# Mutations in an antibody Fv against a DUF393 domain-containing protein

The target is a DUF393 domain-containing protein from Betaproteobacteria: MSTTDTTASTVLYDGSCPLCTLEINQYKKITPDGKINWVDVSAAEFVPPMGQSKEALMQRFHVIKPNGDLVSGAAAFVHVWEQLPGWSRLASVAKFPGALDVMDFGYDKFLKIRPKIQNLFKKTPCA

The starting Fv, with VH and VL each numbered sequentially: VH: EVQLVQSGAEVKKPGESLKISCKGSGYTRDIISIGWVRQMPGKGLEWMGIITVDDSDTRYSPSFQGQVTISADKSITTAYLQWSSLKASDTAMYYCARINWLGMEMYWGQGTLVTVSS VL: DIVMTQTPLSSPVTLGQPASISCRSSQSLVLFDGRILLSWLQQRPGQPPRLLIYDASNRASGVPDRFSGSGAGTDFTLKISRVEAEDVGVYYCMQLLQNPFTFGGGTKVEIK

Modelled complex:
Amino acid sequence: MSTTDTTASTVLYDGSCPLCTLEINQYKKITPDGKINWVDVSAAEFVPPMGQSKEALMQRFHVIKPNGDLVSGAAAFVHVWEQLPGWSRLASVAKFPGALDVMDFGYDKFLKIRPKIQNLFKKTPCA
Amino acid sequence: EVQLVQSGAEVKKPGESLKISCKGSGYTRDIISIGWVRQMPGKGLEWMGIITVDDSDTRYSPSFQGQVTISADKSITTAYLQWSSLKASDTAMYYCARINWLGMEMYWGQGTLVTVSS
Amino acid sequence: DIVMTQTPLSSPVTLGQPASISCRSSQSLVLFDGRILLSWLQQRPGQPPRLLIYDASNRASGVPDRFSGSGAGTDFTLKISRVEAEDVGVYYCMQLLQNPFTFGGGTKVEIK
Repeated sequence: MSTTDTTASTVLYDGSCPLCTLEINQYKKITPDGKINWVDVSAAEFVPPMGQSKEALMQRFHVIKPNGDLVSGAAAFVHVWEQLPGWSRLASVAKFPGALDVMDFGYDKFLKIRPKIQNLFKKTPCA
Repeated sequence: EVQLVQSGAEVKKPGESLKISCKGSGYTRDIISIGWVRQMPGKGLEWMGIITVDDSDTRYSPSFQGQVTISADKSITTAYLQWSSLKASDTAMYYCARINWLGMEMYWGQGTLVTVSS
Repeated sequence: DIVMTQTPLSSPVTLGQPASISCRSSQSLVLFDGRILLSWLQQRPGQPPRLLIYDASNRASGVPDRFSGSGAGTDFTLKISRVEAEDVGVYYCMQLLQNPFTFGGGTKVEIK
């Protein structure tokens, strides 16, 4: 018997992004084992499916649904929240008409400033 | 319900241009990729290329690179296949396909027959 | 590019008898999560292709259980346990691991 749950969603996250990693680690702590597959797309061995560039997958949050469909942005976050204990009420707010569009607008603005925020916390690496 | 509807059959002369379409239906926030497949008369299936409708990222099979142009209009969820100068050897059935990200579901258009003759 | 080699080219079969179609890829089709991105398609005469098998062995929705897929690594097989008249057509294997996606050359199944 396969031990892989074929109904599990796959979260594609940027492990090189400190802010993203902190958020993903919190989700991992509260997610039941086997409920979500967590995949770091920044890893050297990762090969993007469907001809997507590794860079494109790293610029937005993506989730592969159990049926094989890909979603990104606010819809991807909502899909994850629906599966986390105690977070489903937040996902329900996103079902209000127009809510996803507002969330995507805010997310797009965050993505434009994210590199600047992360650069403020970086130091020159020592050799 | 996902449907792919292609434009109608075309009869053309060599040297003419042509643009055929593949329109997806059904509301979704999913990222949509549309592939184009050629089937010459009596022959097998040939992958031509794929476009991600959302950002127009396009990947061609090497034998079709530079021979056709694949494009998309996100606002109407439509992909296009076009030739600037048709040849008789372009006579074939052309299918569009939406394959979900892991290939677990496939949706195929009805096909567009293109006939190129003098 | 991943080359897909399919045999036989033609498989004439008596009604009710089994058919077996082979496909070999030039490299492994295993994705980062262990899935095998090999699909089998059926094209009946005059129709667009349809998905029969995904992930090498899983039947697509609405596909009869007489169709089965197997294989791992680079060698894959589609079997039809008892060929029916409606199974006449051309069968293709297709890899979905990397662009450009590629098809096998096709196997024509016909009733003799």

The structures here are computed rather than measured, so read every effect on binding as a prediction.

1. VH R98, in CDR-H3, forms a salt bridge with target D69. Is binding tighter or looser after VH R98->K? Prediction: neither, really. Lysine keeps the bridge, although the one between VH D30 and target K65 is lost. Either positive side chain seems able to pair with this aspartate. The starting design remains the reference, the best so far, on which each new trial is built.

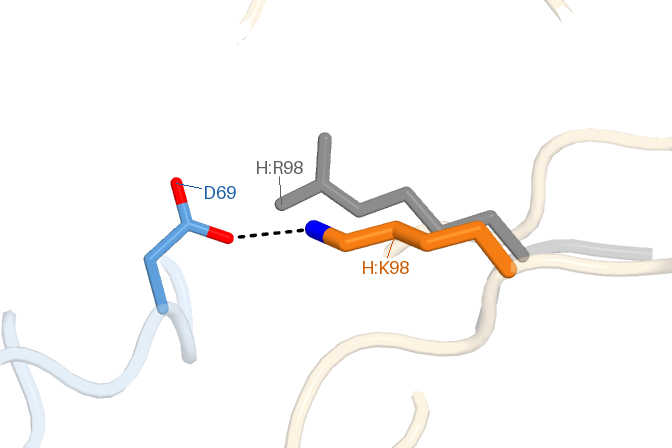
VH R98->K beside target D69, with the old side chain in gray, the new one in orange and the target in blue. Throughout, dashed lines are the polar contacts of just the one model drawn; the text counts only contacts that most of the models share.

2. VH T52, in CDR-H2, grazes target Q52. In CDR-H3, VH M104 rests on target N67, while VH W101 lies against target L12, P49, M50, Q52, L57, I64 and L70 and shares a backbone hydrogen bond with G68. Where does VH T52->I/W101->F/M104->R land relative to the reference? Prediction: on par. Isoleucine still only grazes target Q52. Phenylalanine keeps the backbone bond but loses target L12, M50 and L57, and arginine adds hydrogen bonds to the backbone of target T6 and P66. Gains and losses may cancel, but this trial cannot separate them. No mutation is kept.

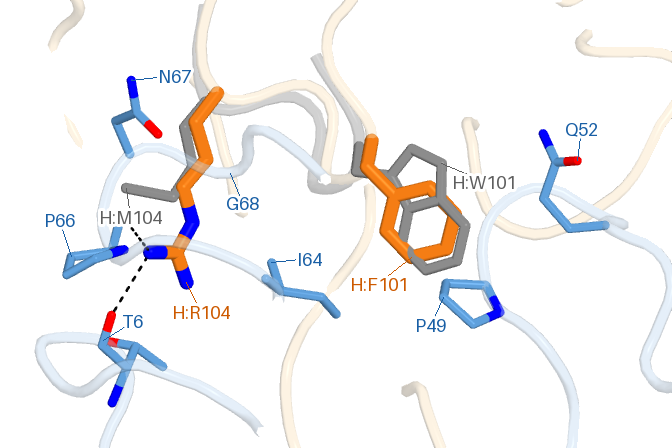
VH W101->F/M104->R among target T6, P49, Q52, I64, P66, N67 and G68.

3. Take VH M104 alone, with its contact to target N67. Does VH M104->R sacrifice binding strength? Prediction: no, strength is preserved. Arginine again bonds to the backbone of target T6 and P66, and now leans on T6 in place of N67. The new bonds may only repay the cost of taking water away from a charged group. Methionine stays.

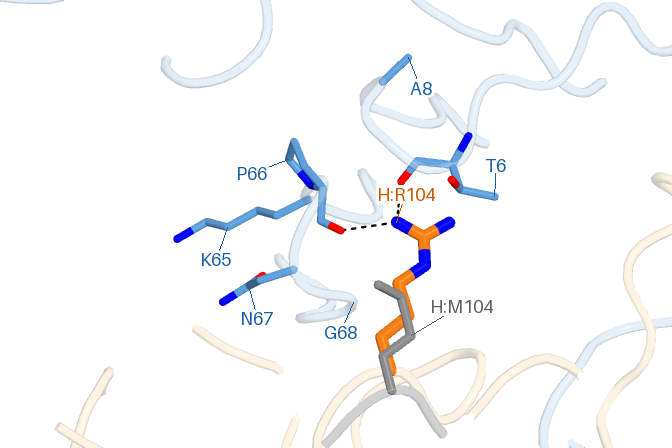
VH M104->R with target T6, P66, N67 and their neighbors.

4. VH I31, in CDR-H1, packs against target L70, and their backbones share a hydrogen bond. Tighter or looser binding after VH I31->N? Prediction: looser. The variant has no reliably modeled position on the target, so there are no new contacts to read. A polar amide is probably a poor partner for leucine, and the lost packing may have steadied the backbone bond. The reference keeps isoleucine.

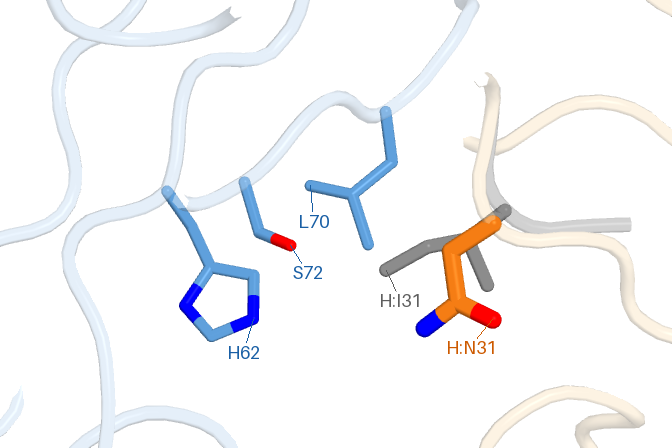
VH I31->N near target H62, L70 and S72.

5. VH N100, in CDR-H3, hydrogen-bonds to the backbone of target N67 and sits against G68 and D69. Where does VH N100->Y stand relative to the reference? Prediction: far below it. No dependable binding arrangement emerges. A bulky ring plausibly cannot fit where a short amide approaches the target backbone, or reproduce its hydrogen bond. The mutation is dropped.

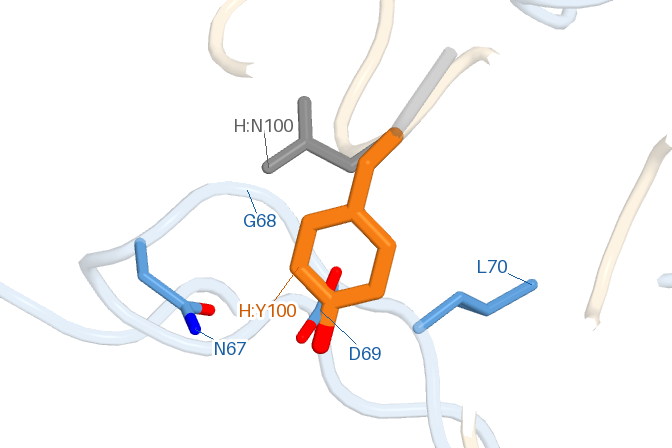
VH N100->Y, laid onto the reference's pose, with target N67, G68, D69 and L70.

6. Methionine offers a flexible, nonpolar chain at that same spot beside target N67, G68 and D69. Does VH N100->M sacrifice binding strength? Prediction: yes, a great deal of it. The Fv's placement is again uncertain. Since a flexible chain also fails, ring bulk is unlikely to be the whole explanation, and asparagine's short reach and hydrogen bond probably matter too. The reference is unchanged.

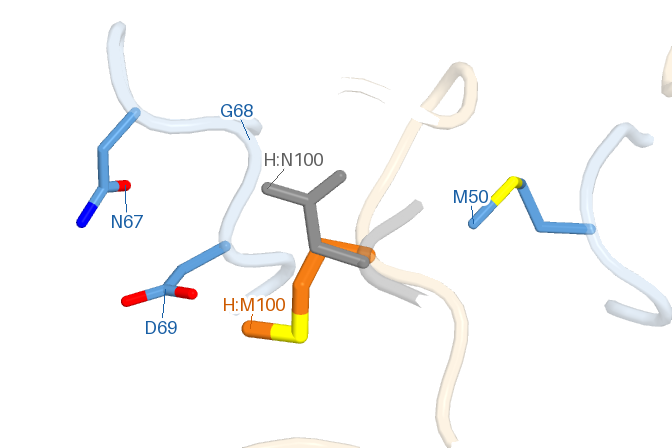
VH N100->M with target M50, N67, G68 and D69.

7. VH L102, further along CDR-H3, touches target I64 and G68. Is binding tighter or looser after VH L102->T? Prediction: about the same. Threonine keeps the contact with target G68 but loses I64. Elsewhere, VH M104 leaves target N67, and VH E105 no longer sits near the like charge of target D69. Reduced repulsion may offset the lost packing, or that packing may count for little. Leucine is retained.

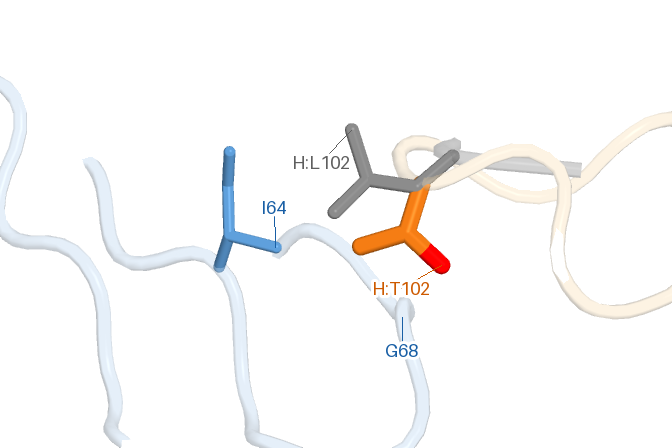
VH L102->T beside target I64 and G68.

8. Return to VH N100, bonded to the backbone of target N67 and nestled against G68 and D69. Where does VH N100->E land relative to the reference? Prediction: far below it. The modeled complex is too uncertain to supply contacts. Glutamate is longer than asparagine, cannot donate a hydrogen bond from its charged side chain, and would bring negative charge toward target D69. Any of these could contribute. Asparagine stays.

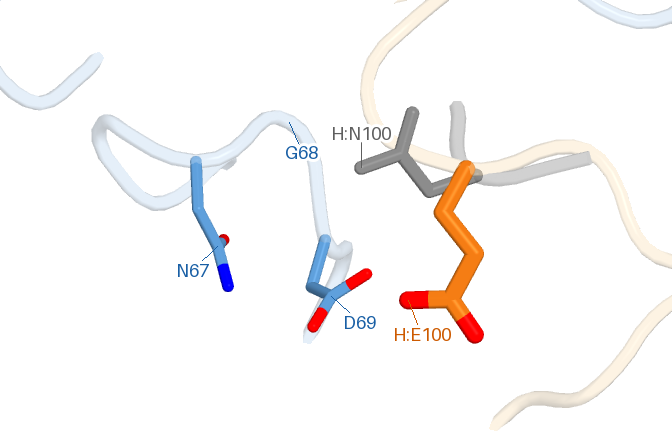
VH N100->E, laid onto the reference's pose, with target N67, G68 and D69.

9. VH R98 pairs with target D69, VH N100 bonds to target N67, and VL F101, in CDR-L3, rests on target M50. Does VH R98->N/VH N100->P/VL F101->L sacrifice binding strength? Prediction: yes, heavily. No trustworthy pose is found. Asparagine cannot form the salt bridge, and proline removes the amide while constraining the loop. The earlier trials make the change at VH N100 a likely culprit, though the blame cannot be divided here. The combination is set aside.

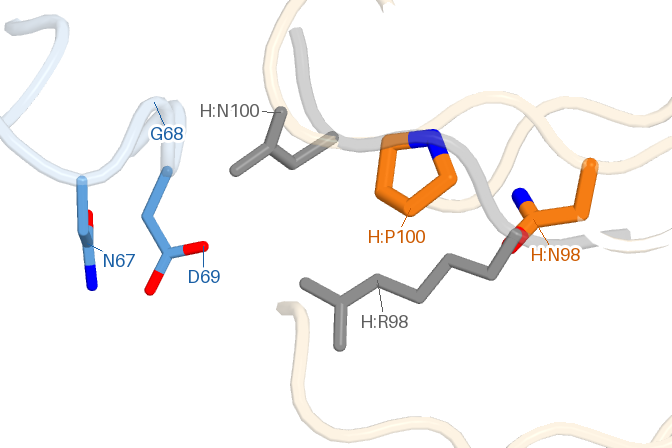
VH R98->N/N100->P near target N67, G68 and D69.

10. VH W101 fills a largely hydrophobic patch formed by target L12, P49, M50, Q52, L57, I64 and L70. Tighter or looser binding after VH W101->F alone? Prediction: tighter. Phenylalanine retains target P49, Q52, I64 and L70, along with the backbone bond to G68. It touches less of the target, so the contacts alone do not explain the gain; perhaps the smaller ring fits with less strain. The same mutation brings no net gain in trial 2, which suggests that VH T52->I, or the combination there, offsets it. This variant becomes the reference.

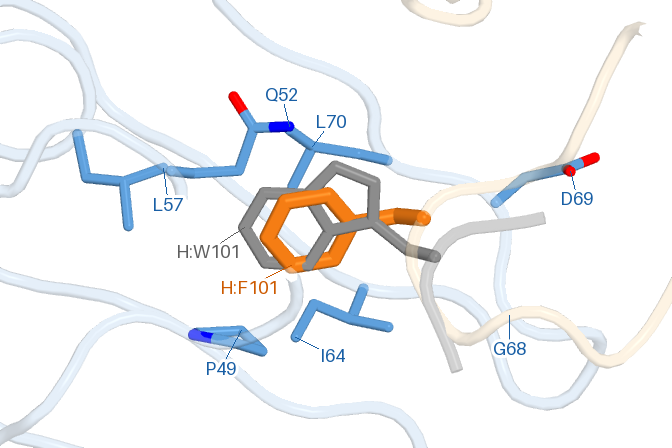
VH W101->F among target P49, Q52, L57, I64, G68, D69 and L70.

11. In CDR-H1, VH R29 touches target L100 and forms a salt bridge with D101, while VH S33 makes no consistent contact. VH E105, in CDR-H3, lies near the like charge of target D69. Where does VH R29->Y/S33->Y/E105->R land relative to the reference? Prediction: above it. VH Y29 gives up the bridge and lies against target A75 and L100. VH Y33 reaches target M50 and Q52, hydrogen-bonding to the latter, and VH I99 also meets M50. VH R105 just brushes target N67. Added packing and relief of charge repulsion are both plausible causes, but no mutation is isolated. All three carry forward.

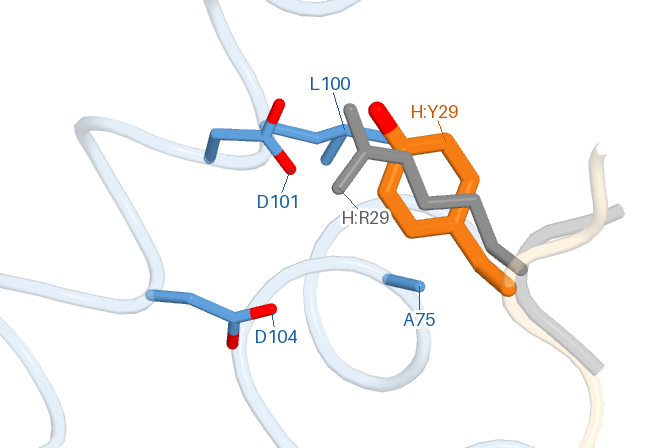
VH R29->Y with target A75, L100, D101 and D104.

12. VL F101 sets its ring against target M50. Does VL F101->L on its own sacrifice binding strength? Prediction: no, strength improves. Leucine still touches target M50. VL L96 gains a backbone hydrogen bond with that methionine, VL L37 meets target P49, and VH T52 bonds to target Q52. Meanwhile VL F32 loses target P49, and VH D30 loses target V71. The smaller side chain may let this target loop settle more closely against VL. The result also points to the VH mutations as the problem in trial 9. This variant is the new reference.

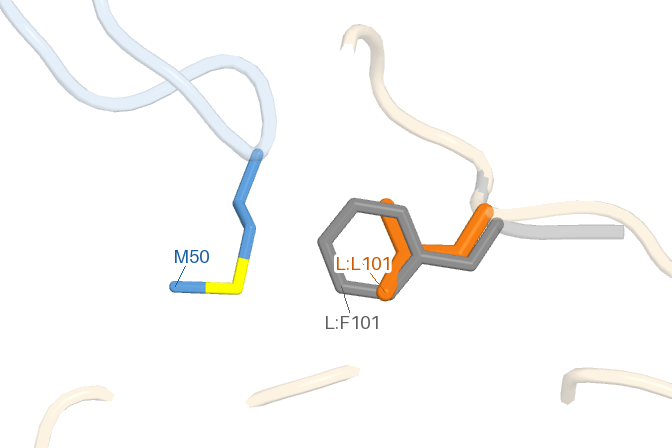
VL F101->L beside target M50.

13. In the current reference, VH Y29 contacts target A75 and L100, VH Y33 contacts target M50 and Q52, and VH R105 rests on target N67. Tighter or looser binding after VH Y29->R/Y33->F/R105->M? Prediction: neither, really. Arginine trades target A75 for the salt bridge with D101, while phenylalanine and methionine keep their predecessors' partners. VH I50 also picks up target M50, and VH F101 picks up target Q52. This hints that the gain in trial 11 owes more to a ring at VH 33, or to removing the acid at VH 105, than to tyrosine at VH 29. The reference stands.

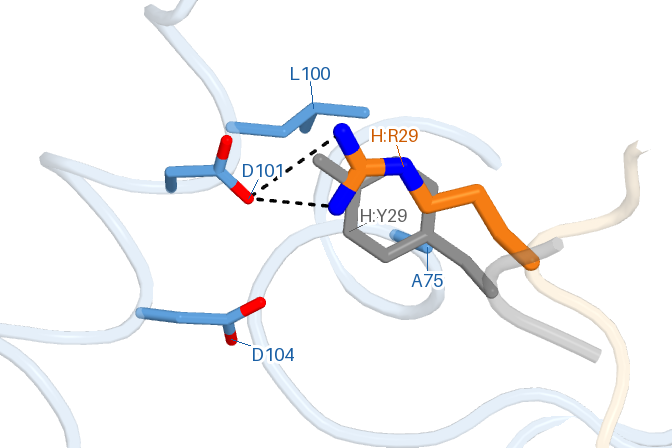
VH Y29->R with target A75, L100, D101 and D104.

14. VH Y27, in CDR-H1, makes only glancing contact with target D101. Where does VH Y27->F sit relative to the reference? Prediction: level with it. Phenylalanine has no persistent contact with the target, so the hydroxyl appears to contribute little at this edge of the interface. Tyrosine is kept.

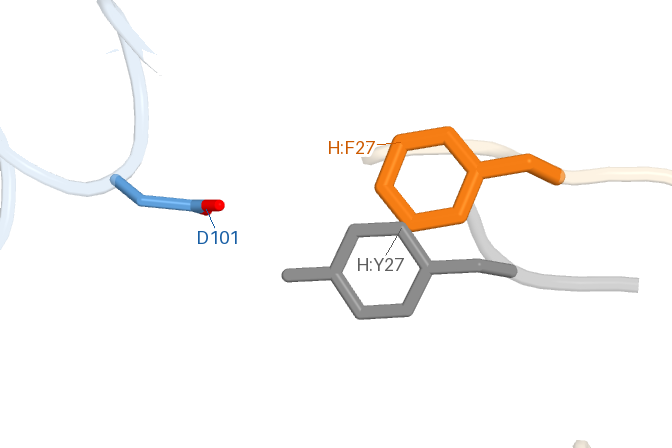
VH Y27->F near target D101.

15. VH I31 still holds target L70 through packing and a backbone hydrogen bond. Does VH I31->L sacrifice binding strength? Prediction: no, strength is preserved. Leucine keeps both interactions, and both it and VH D30 now touch target V71, without a clear benefit. Set beside the asparagine of trial 4, this suggests that hydrophobic character matters more here than the exact branching. The mutation is not carried forward.

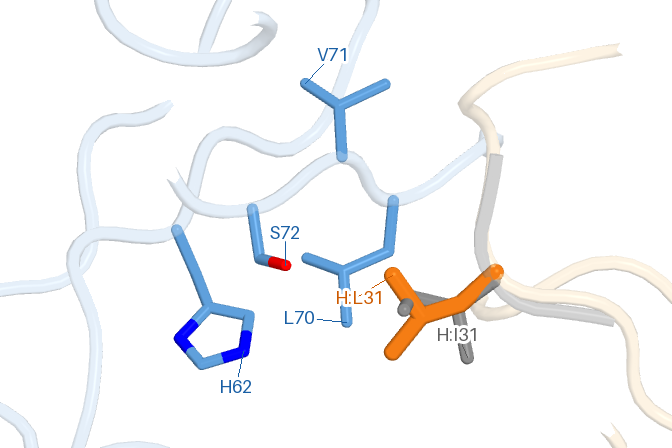
VH I31->L with target H62, L70, V71 and S72.

The best design overall comes from trial 12. It carries VH R29->Y/S33->Y/W101->F/E105->R and VL F101->L, and its predicted binding ranks far above that of the start, with a confidently modeled interface.

Its sequence is: VH: EVQLVQSGAEVKKPGESLKISCKGSGYTYDIIYIGWVRQMPGKGLEWMGIITVDDSDTRYSPSFQGQVTISADKSITTAYLQWSSLKASDTAMYYCARINFLGMRMYWGQGTLVTVSS VL: DIVMTQTPLSSPVTLGQPASISCRSSQSLVLFDGRILLSWLQQRPGQPPRLLIYDASNRASGVPDRFSGSGAGTDFTLKISRVEAEDVGVYYCMQLLQNPLTFGGGTKVEIK

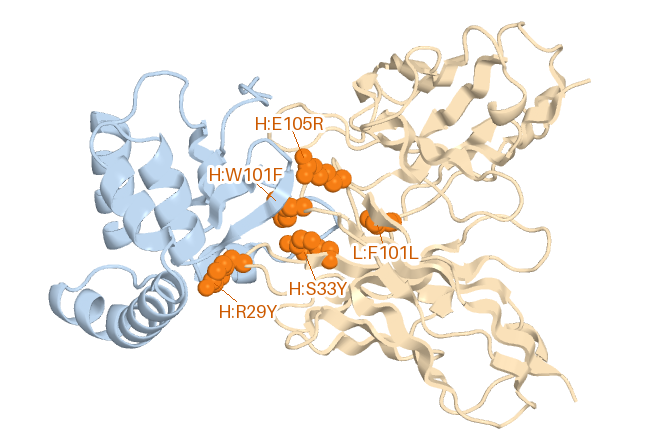
The final complex, with the target in pale blue, the Fv in pale orange and the side chains that differ from the start as orange spheres.

What, then, does this target want from a binder? Along target N67 to L70, the predictions favor close backbone hydrogen bonding, with asparagine at VH 100 and an aliphatic side chain, isoleucine or leucine, at VH 31. Near target D69, they are consistent with arginine or lysine at VH 98 and a non-acidic residue at VH 105.

Around target P49 and M50, they favor hydrophobic side chains of moderate size: phenylalanine over tryptophan at VH 101, and leucine over phenylalanine at VL 101. An aromatic ring at VH 33 probably helps too, though it is only tested alongside other mutations. VH 27, 29, 102 and 104 appear to tolerate the alternatives tried. The changes to avoid are a polar residue such as asparagine at VH 31 and, above all, replacement of VH N100, where aromatic, flexible nonpolar and acidic substitutes each bring a large predicted loss.